The target was a co-chaperone DjlA N-terminal domain-containing protein from Bacteroidota.

Target sequence: MASRDYLIRQFEEMGYFLSGLLRRILKMKEENQQEQMTMAVREALIQEINLDIDQIIMLENQDFLSIVKEKFTSENQLEKLADILMVLGRDPEQSLTATKANYILKALFLFSYLQENSSVFSYERREKILELQEIIRIREL

Starting minibinder sequence: DEAGEYRRFVRQQIKVAGLLFEIFRRQGMSREDAGRRALSELIELLKITARAFGRFARFERAARRRRQ

In silico complex, binder last:
């Protein structure tokens, strides 16, 4: 009884943490604090869940997935992480850095993983996938 | 092993540099400028992360060992 309530509470606290972090960085983006958004996410994830996001986004997708699934056990949590990565990677300027490209690629990977592994099709998620693909589109002949 | 993990990490970032090159070309940069800029991004990122990679690989192995 008490241990089940504790586990449910920890699960809800992760959802609250991620939603709060997303709201915080969206406000920073609205206020033109792009550099501060990246720092805020990195510090929050290290401090709250001991996850160095800037290191793991540079890994190959399967290595990345293995690590994030240890920290985020639900599809909703993974999708919120993907939303955060998408916000960090989108840049209103045309200049793209290696770090921003890594954010975009990992957001795209997570959304694609969720689309393949969810029993429910999400139109909103599909639109995010298409947007990210357009940013990094590789033309085939 | 740690050498294999580092090679996968480097391979991934070379792919990222290639994508950056193509994006810069589509934005109008000359072939030479796009190549120089993409290479500069790769080199800077590798310098920042080289020292930390060993620590990360150890954490990953420890987590995997706990699951076994």
């Amino acid at each position: 009884m008490a241990s089940r309530d504790y586990l449910i509470r920890q699960f809800e606290e992760m959802g609250y943490f991620l939603s709060g972090l997303l709201r915080r960085i969206l406000k920073m983006k609205e206020e033109n604090q792009q550099e501060q958004m990246t720092m805020a996410v990195r510090e929050a994830l290290i401090q709250e869940i001991n996850l160095d996001i800037d290191q793991i986004i540079m890994l190959e997708n399967q290595d990345f997935l293995s690590i994030v699934k240890e920290k985020f056990t639900s599809e909703n949590q993974l999708e919120k992480l993907a939303d955060i990565l998408m916000v960090l990677g989108r840049d209103p300027e045309q200049s793209l850095t290696a770090t921003k490209a890594n954010y975009i690629l990992k957001a795209l990977f997570l959304f694609s993983y969720l689309q393949e592994n969810s029993s429910v099709f999400s139109y909103e998620r599909r639109e995010k996938i298409l947007e990210l693909q357009e940013i990094i589109r590789i033309r085939e002949l | 092993d740690e050498a294999g993990e580092y090679r996968r990490f480097v391979r991934q970032q070379i792919k990222v540099a290639g994508l950056l090159f193509e994006i810069f070309r589509r934005q109008g940069m000359s072939r030479e400028d796009a190549g120089r800029r993409a290479l500069s991004e790769l080199i800077e990122l590798l310098k920042i992360t080289a020292r930390a990679f060993g620590r990360f690989a150890r954490f990953e192995r420890a987590a995997r060992r706990r699951r076994q």

Every structure and binding effect described here was predicted by computation rather than measured.

The first step combined Q12Y, E41Q and L45V in the binder. Q12, on helix 1, lay against target L59 and E60. On helix 2, E41 touched target T97 and hydrogen-bonded to the backbone of A98, while L45 met target M58 and A98. Together, the replacements were predicted to weaken binding greatly. No reliable pose emerged and no single replacement could be blamed, so the starting design remained the baseline, our best so far.

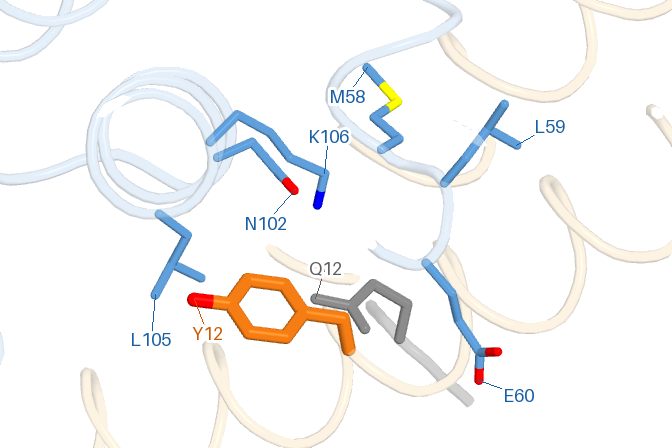
Q12Y, overlaid on the earlier pose, with the old side chain gray, the new one orange and target residues, including L59 and E60, blue. These views use one predicted model apiece and draw its polar contacts as dashes; the text counts only contacts that most of the models share.

Next came R26A, on helix 1, where the arginine rested against target R137 and hydrogen-bonded to its backbone. Predicted binding weakened sharply, and the binder could not be placed with confidence. Alanine's side chain has neither the reach nor a hydrogen-bond donor, which may have been the reason.

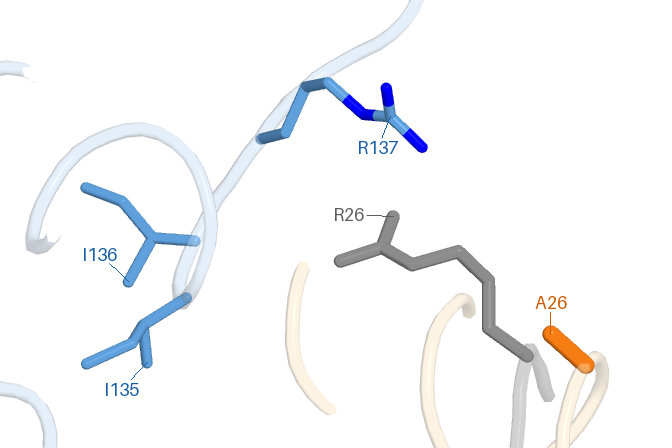
R26A, overlaid on the earlier pose, beside target I135, I136 and R137.

L20N changed a helix 1 leucine that nestled against target L96, T97 and A98. This was predicted to weaken binding severely. There was no trustworthy pose to inspect, but a polar amide probably made a poor substitute for leucine's nonpolar surface.

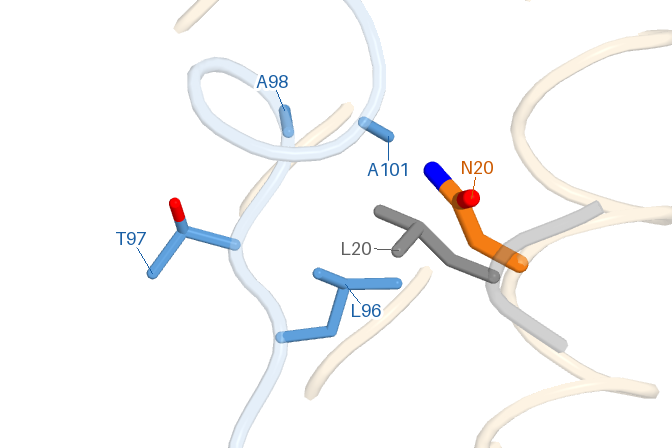
L20N, overlaid on the earlier pose, with target L96, T97, A98 and A101.

One turn back along that helix, V16M replaced a valine that only grazed target A98, A101, N102 and L105. The prediction was for much weaker binding, with no dependable pose. Light contact need not mean spare room, and methionine may have been too long to fit against this target helix.

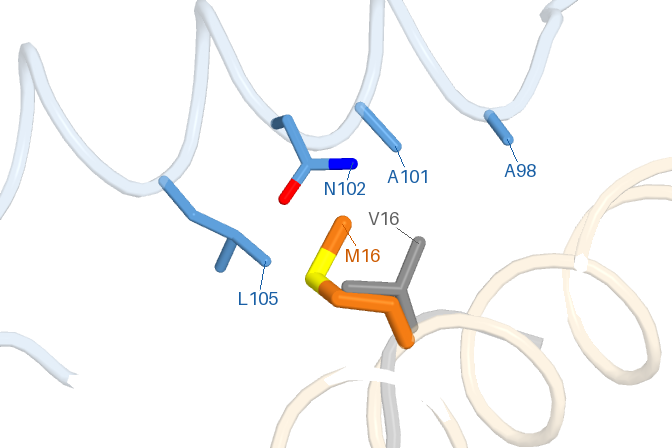
V16M, overlaid on the earlier pose, facing target A98, A101, N102 and L105.

Then came F9L, at a helix 1 phenylalanine that leaned on target M58. The replacement was predicted to weaken binding greatly, and it left the binder's placement uncertain. Leucine kept the position hydrophobic, and the contacts did not explain so large an effect.

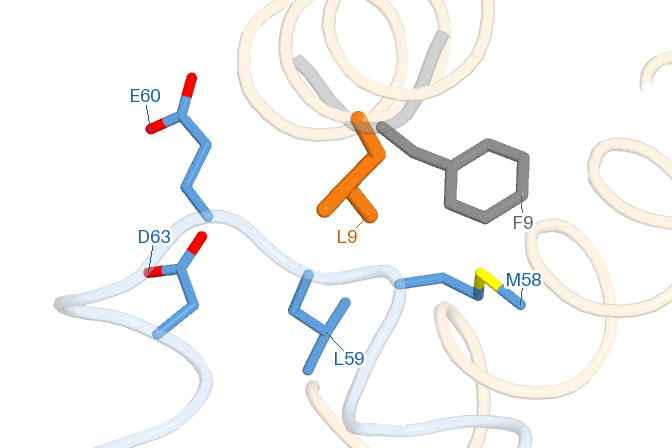
F9L near target M58, L59, E60 and D63.

Still on the starting design, L45S changed the helix 2 leucine that touched target M58 and A98. It was predicted to strengthen binding, and became the baseline. Serine only brushed those two residues, but binder I48 now met target M58 and binder R8 gained a salt bridge to target E60, while binder F9 and T49 eased away from M58. The smaller side chain perhaps let the helices settle differently around that methionine.

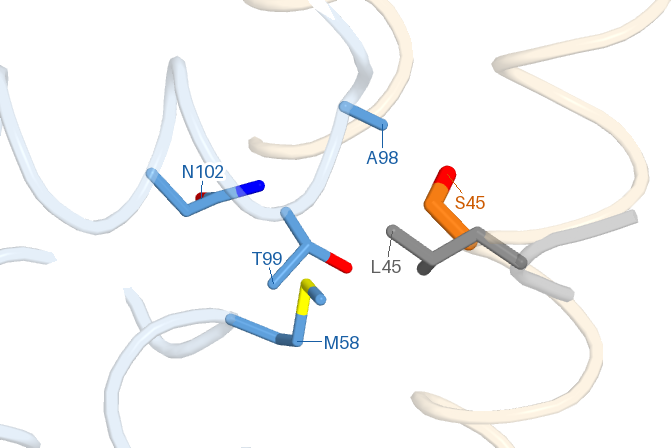
L45S with target M58, A98, T99 and N102.

With S45 in place, I48W enlarged a helix 2 residue that sat against target Q55 and M58. Modelled binding weakened. Tryptophan retained M58 but not Q55, and two distant contacts disappeared: binder R8's salt bridge to target E60, and binder L20's contact with target A101. The bulky ring may have nudged the whole binder, and the baseline kept its isoleucine.

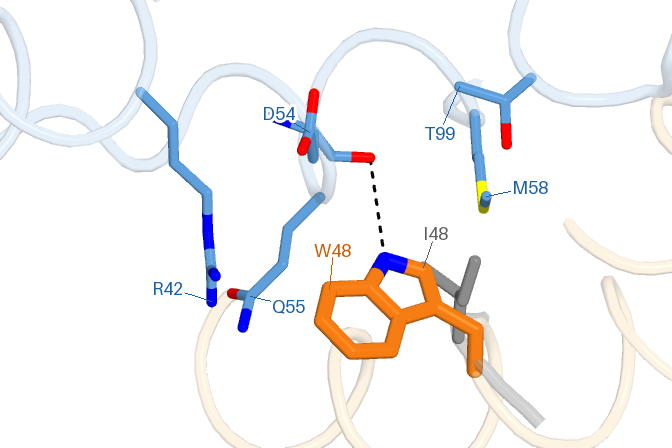
I48W among target residues including D54, Q55 and M58.

The following step joined F9D, L20V and E41T. In this baseline, F9 touched target L59, L20 covered target L96, T97, A98 and A101, and E41 met target T97 and bonded to the A98 backbone. The trio was predicted to weaken binding drastically, and gave no reliable pose. A charge beside a leucine, reduced nonpolar coverage and a shorter reach to the backbone were all plausible causes, but could not be separated.

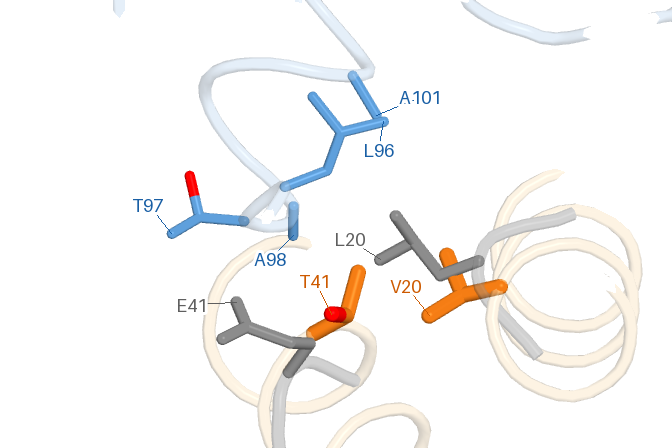
L20V and E41T, overlaid on the earlier pose, with target L96, T97, A98 and A101.

F9K, V16H and I23N all fell on helix 1. F9 rested on target L59, V16 skimmed the target helix from A98 to L105, and I23 lay against target L96 and I136. Binding was predicted to weaken greatly, and the complex could not be modelled with confidence. Making three nonpolar positions polar or charged probably spoiled this face of the helix, though each one's share was unknown.

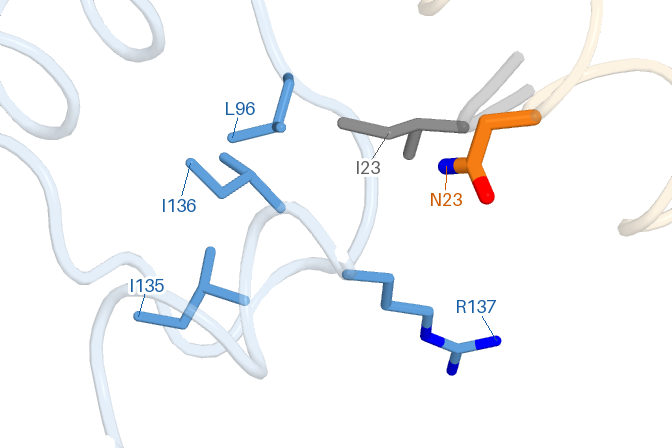
I23N, overlaid on the earlier pose, near target L96, I135, I136 and R137.

Q13Y replaced a helix 1 glutamine that touched target M58 and hydrogen-bonded to both the M58 backbone and target N102. A large weakening of binding was predicted, without a settled pose. Glutamine's compact amide can donate and accept hydrogen bonds, and tyrosine probably could not bridge the same partners in the same space.

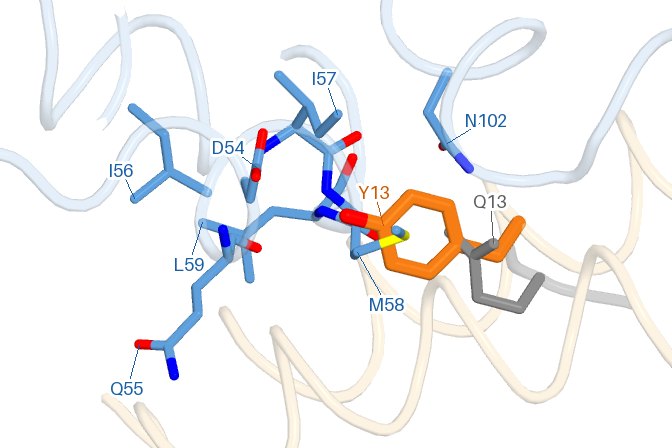
Q13Y, overlaid on the earlier pose, with target residues including M58 and N102.

F9A removed the ring that lay on target L59. This was predicted to strengthen binding greatly, and A9 joined S45 in the baseline. Alanine still touched L59, and binder F53 now reached it too. Binder E5 came up against target D63, an unfavorable pairing of like charges, and binder R8 lost its salt bridge to target E60. A very small side chain may have allowed a closer approach. That would fit the results with leucine, aspartate and lysine, although leucine was tried on an earlier baseline and the other two alongside further replacements.

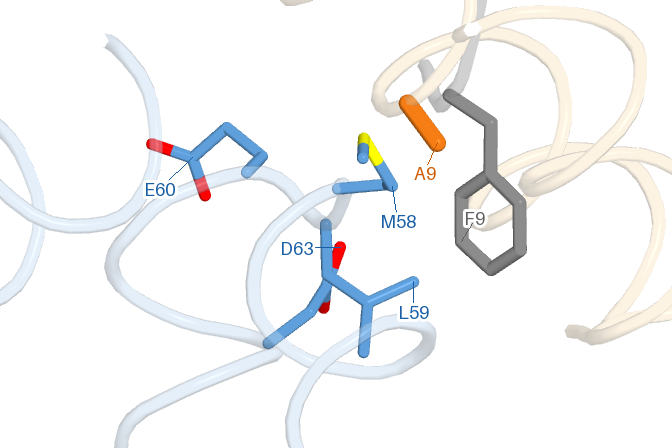
F9A beside target M58, L59, E60 and D63.

The next step made E2L and E5L on helix 1 and F56A on helix 2. Neither E2 nor F56 had a steady target contact in this baseline, while E5 sat against target D63. The combination was predicted to strengthen binding, and all three were carried forward. L5 touched target L59 and D63, whereas L2 and A56 only grazed target Q55. Binder R11 gained a salt bridge to target E60, binder Q12 met target L59, and binder I48 traded target Q55 for D54. Exchanging charge repulsion for nonpolar contact at position 5 was a plausible contribution, but no variant isolated it.

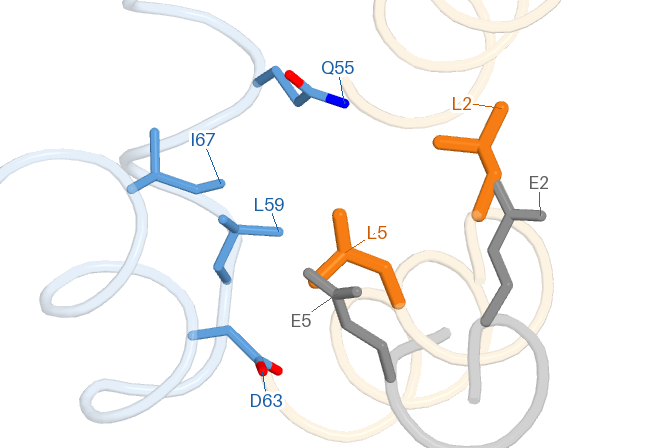
E5L and E2L with target Q55, L59, D63 and I67.

F53S changed a helix 2 phenylalanine lying across target Q55 and L59. The replacement was predicted to weaken binding and was not kept. Serine scarcely reached L59, binder L5 lost that residue as well, and binder R11's salt bridge disappeared. Binder L20 gained target A101, and binder I48 moved from target D54 back to Q55, but these shifts apparently did not make up for uncovering L59.

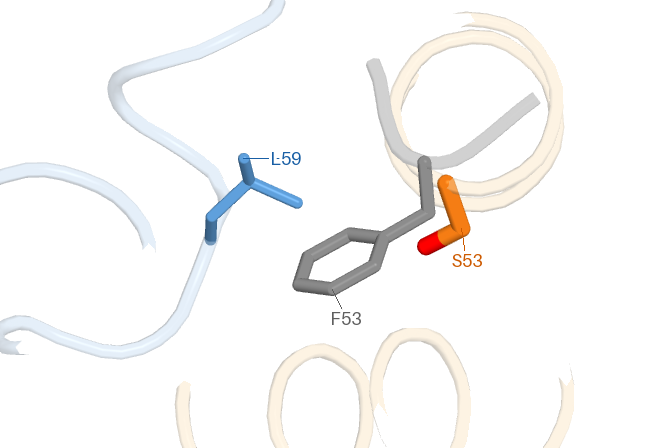
F53S and target L59, with the old binder overlaid on the new pose.

F24I, on helix 1, came together with S45I and T49M on helix 2. F24 had brushed target L96, S45 rested on target M58, and T49 only just reached M58. Predicted binding weakened greatly. I24 had no steady contact, I45 met target M58 and A98, and M49 also pressed on M58, while binder I48 lost target D54 and binder F53 lost target Q55. Crowding around M58 would fit the earlier preference for serine over leucine at position 45, though the three effects could not be untangled.

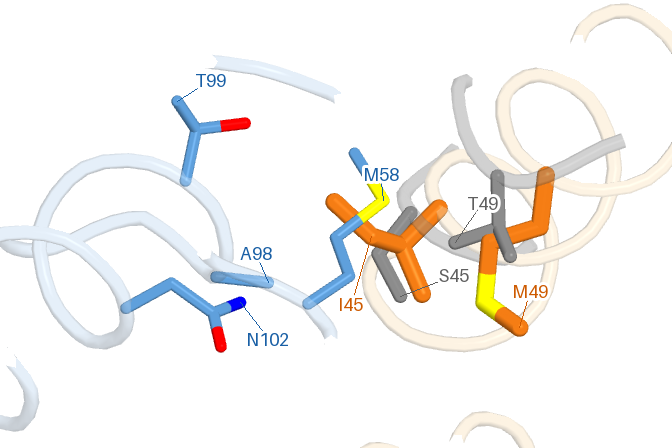
S45I and T49M with target M58, A98, T99 and N102.

Another step combined G4A, on helix 1, with R31E and R37L on helix 2. Only R37 had steady target contacts, hydrogen-bonding to S95 and the backbone of L96. Binding was predicted to stay about the same, so the baseline stood. None of the new residues held on to the target, suggesting that those hydrogen bonds added little, unless the other replacements offset their loss.

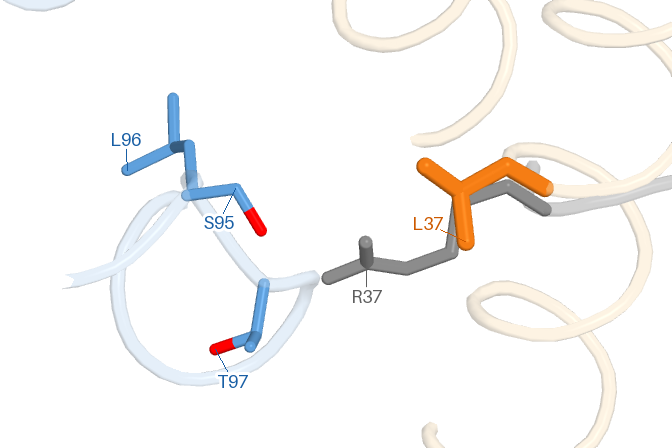
R37L beside target S95, L96 and T97.

R37Q changed that arginine alone, with its bonds to target S95 and L96. It left predicted binding essentially unchanged and was not adopted. Glutamine made only glancing contact with S95, so the bonds again looked dispensable, perhaps because water could satisfy the target loop equally well.

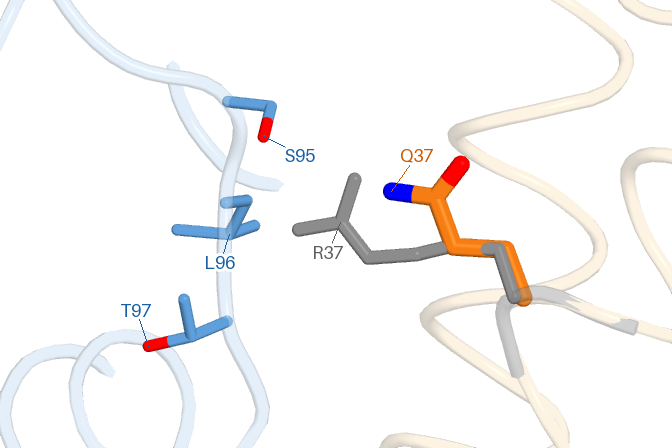
R37Q beside target S95, L96 and T97.

The best design overall thus carried E2L, E5L, F9A, L45S and F56A. Together they were predicted to strengthen binding greatly over the start, with a confidently modelled interface.

Its sequence was: DLAGLYRRAVRQQIKVAGLLFEIFRRQGMSREDAGRRALSELIESLKITARAFGRAARFERAARRRRQ

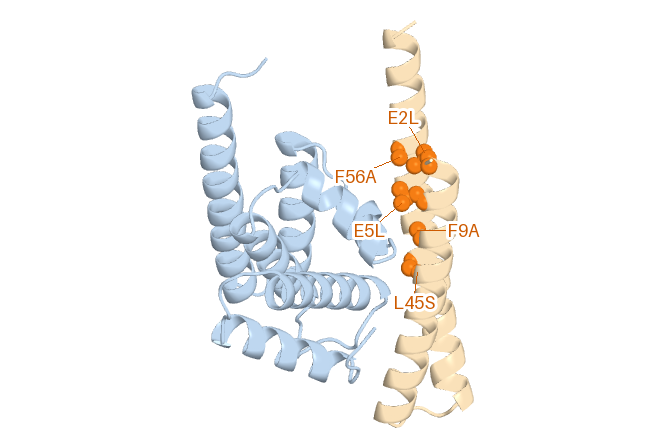
The whole final complex, with the target pale blue, the binder pale orange and side chains that differ from the start as orange spheres.

So what did this target want from a binder? Around target M58 and L59, the predictions favored small residues at binder positions 9 and 45, alanine and serine, with nonpolar cover from I48 and F53. They favored glutamine at 13, bridging the target's M58 backbone and N102. Near the acidic target residues E60 and D63, the preferred design offered R8, R11 and an uncharged L5, although none was tested alone.

Toward target L96 through L105, the predictions favored a compact V16 and a hydrophobic L20, with less direct support for I23 and E41. Arginine was preferred to alanine at 26 in the starting design, though it was not among the final contacts, while position 37 tolerated change. The predictions argued against extra bulk at 13, 16 and 48, against leucine at 9 or 45, and against small polar residues at 20 or 53.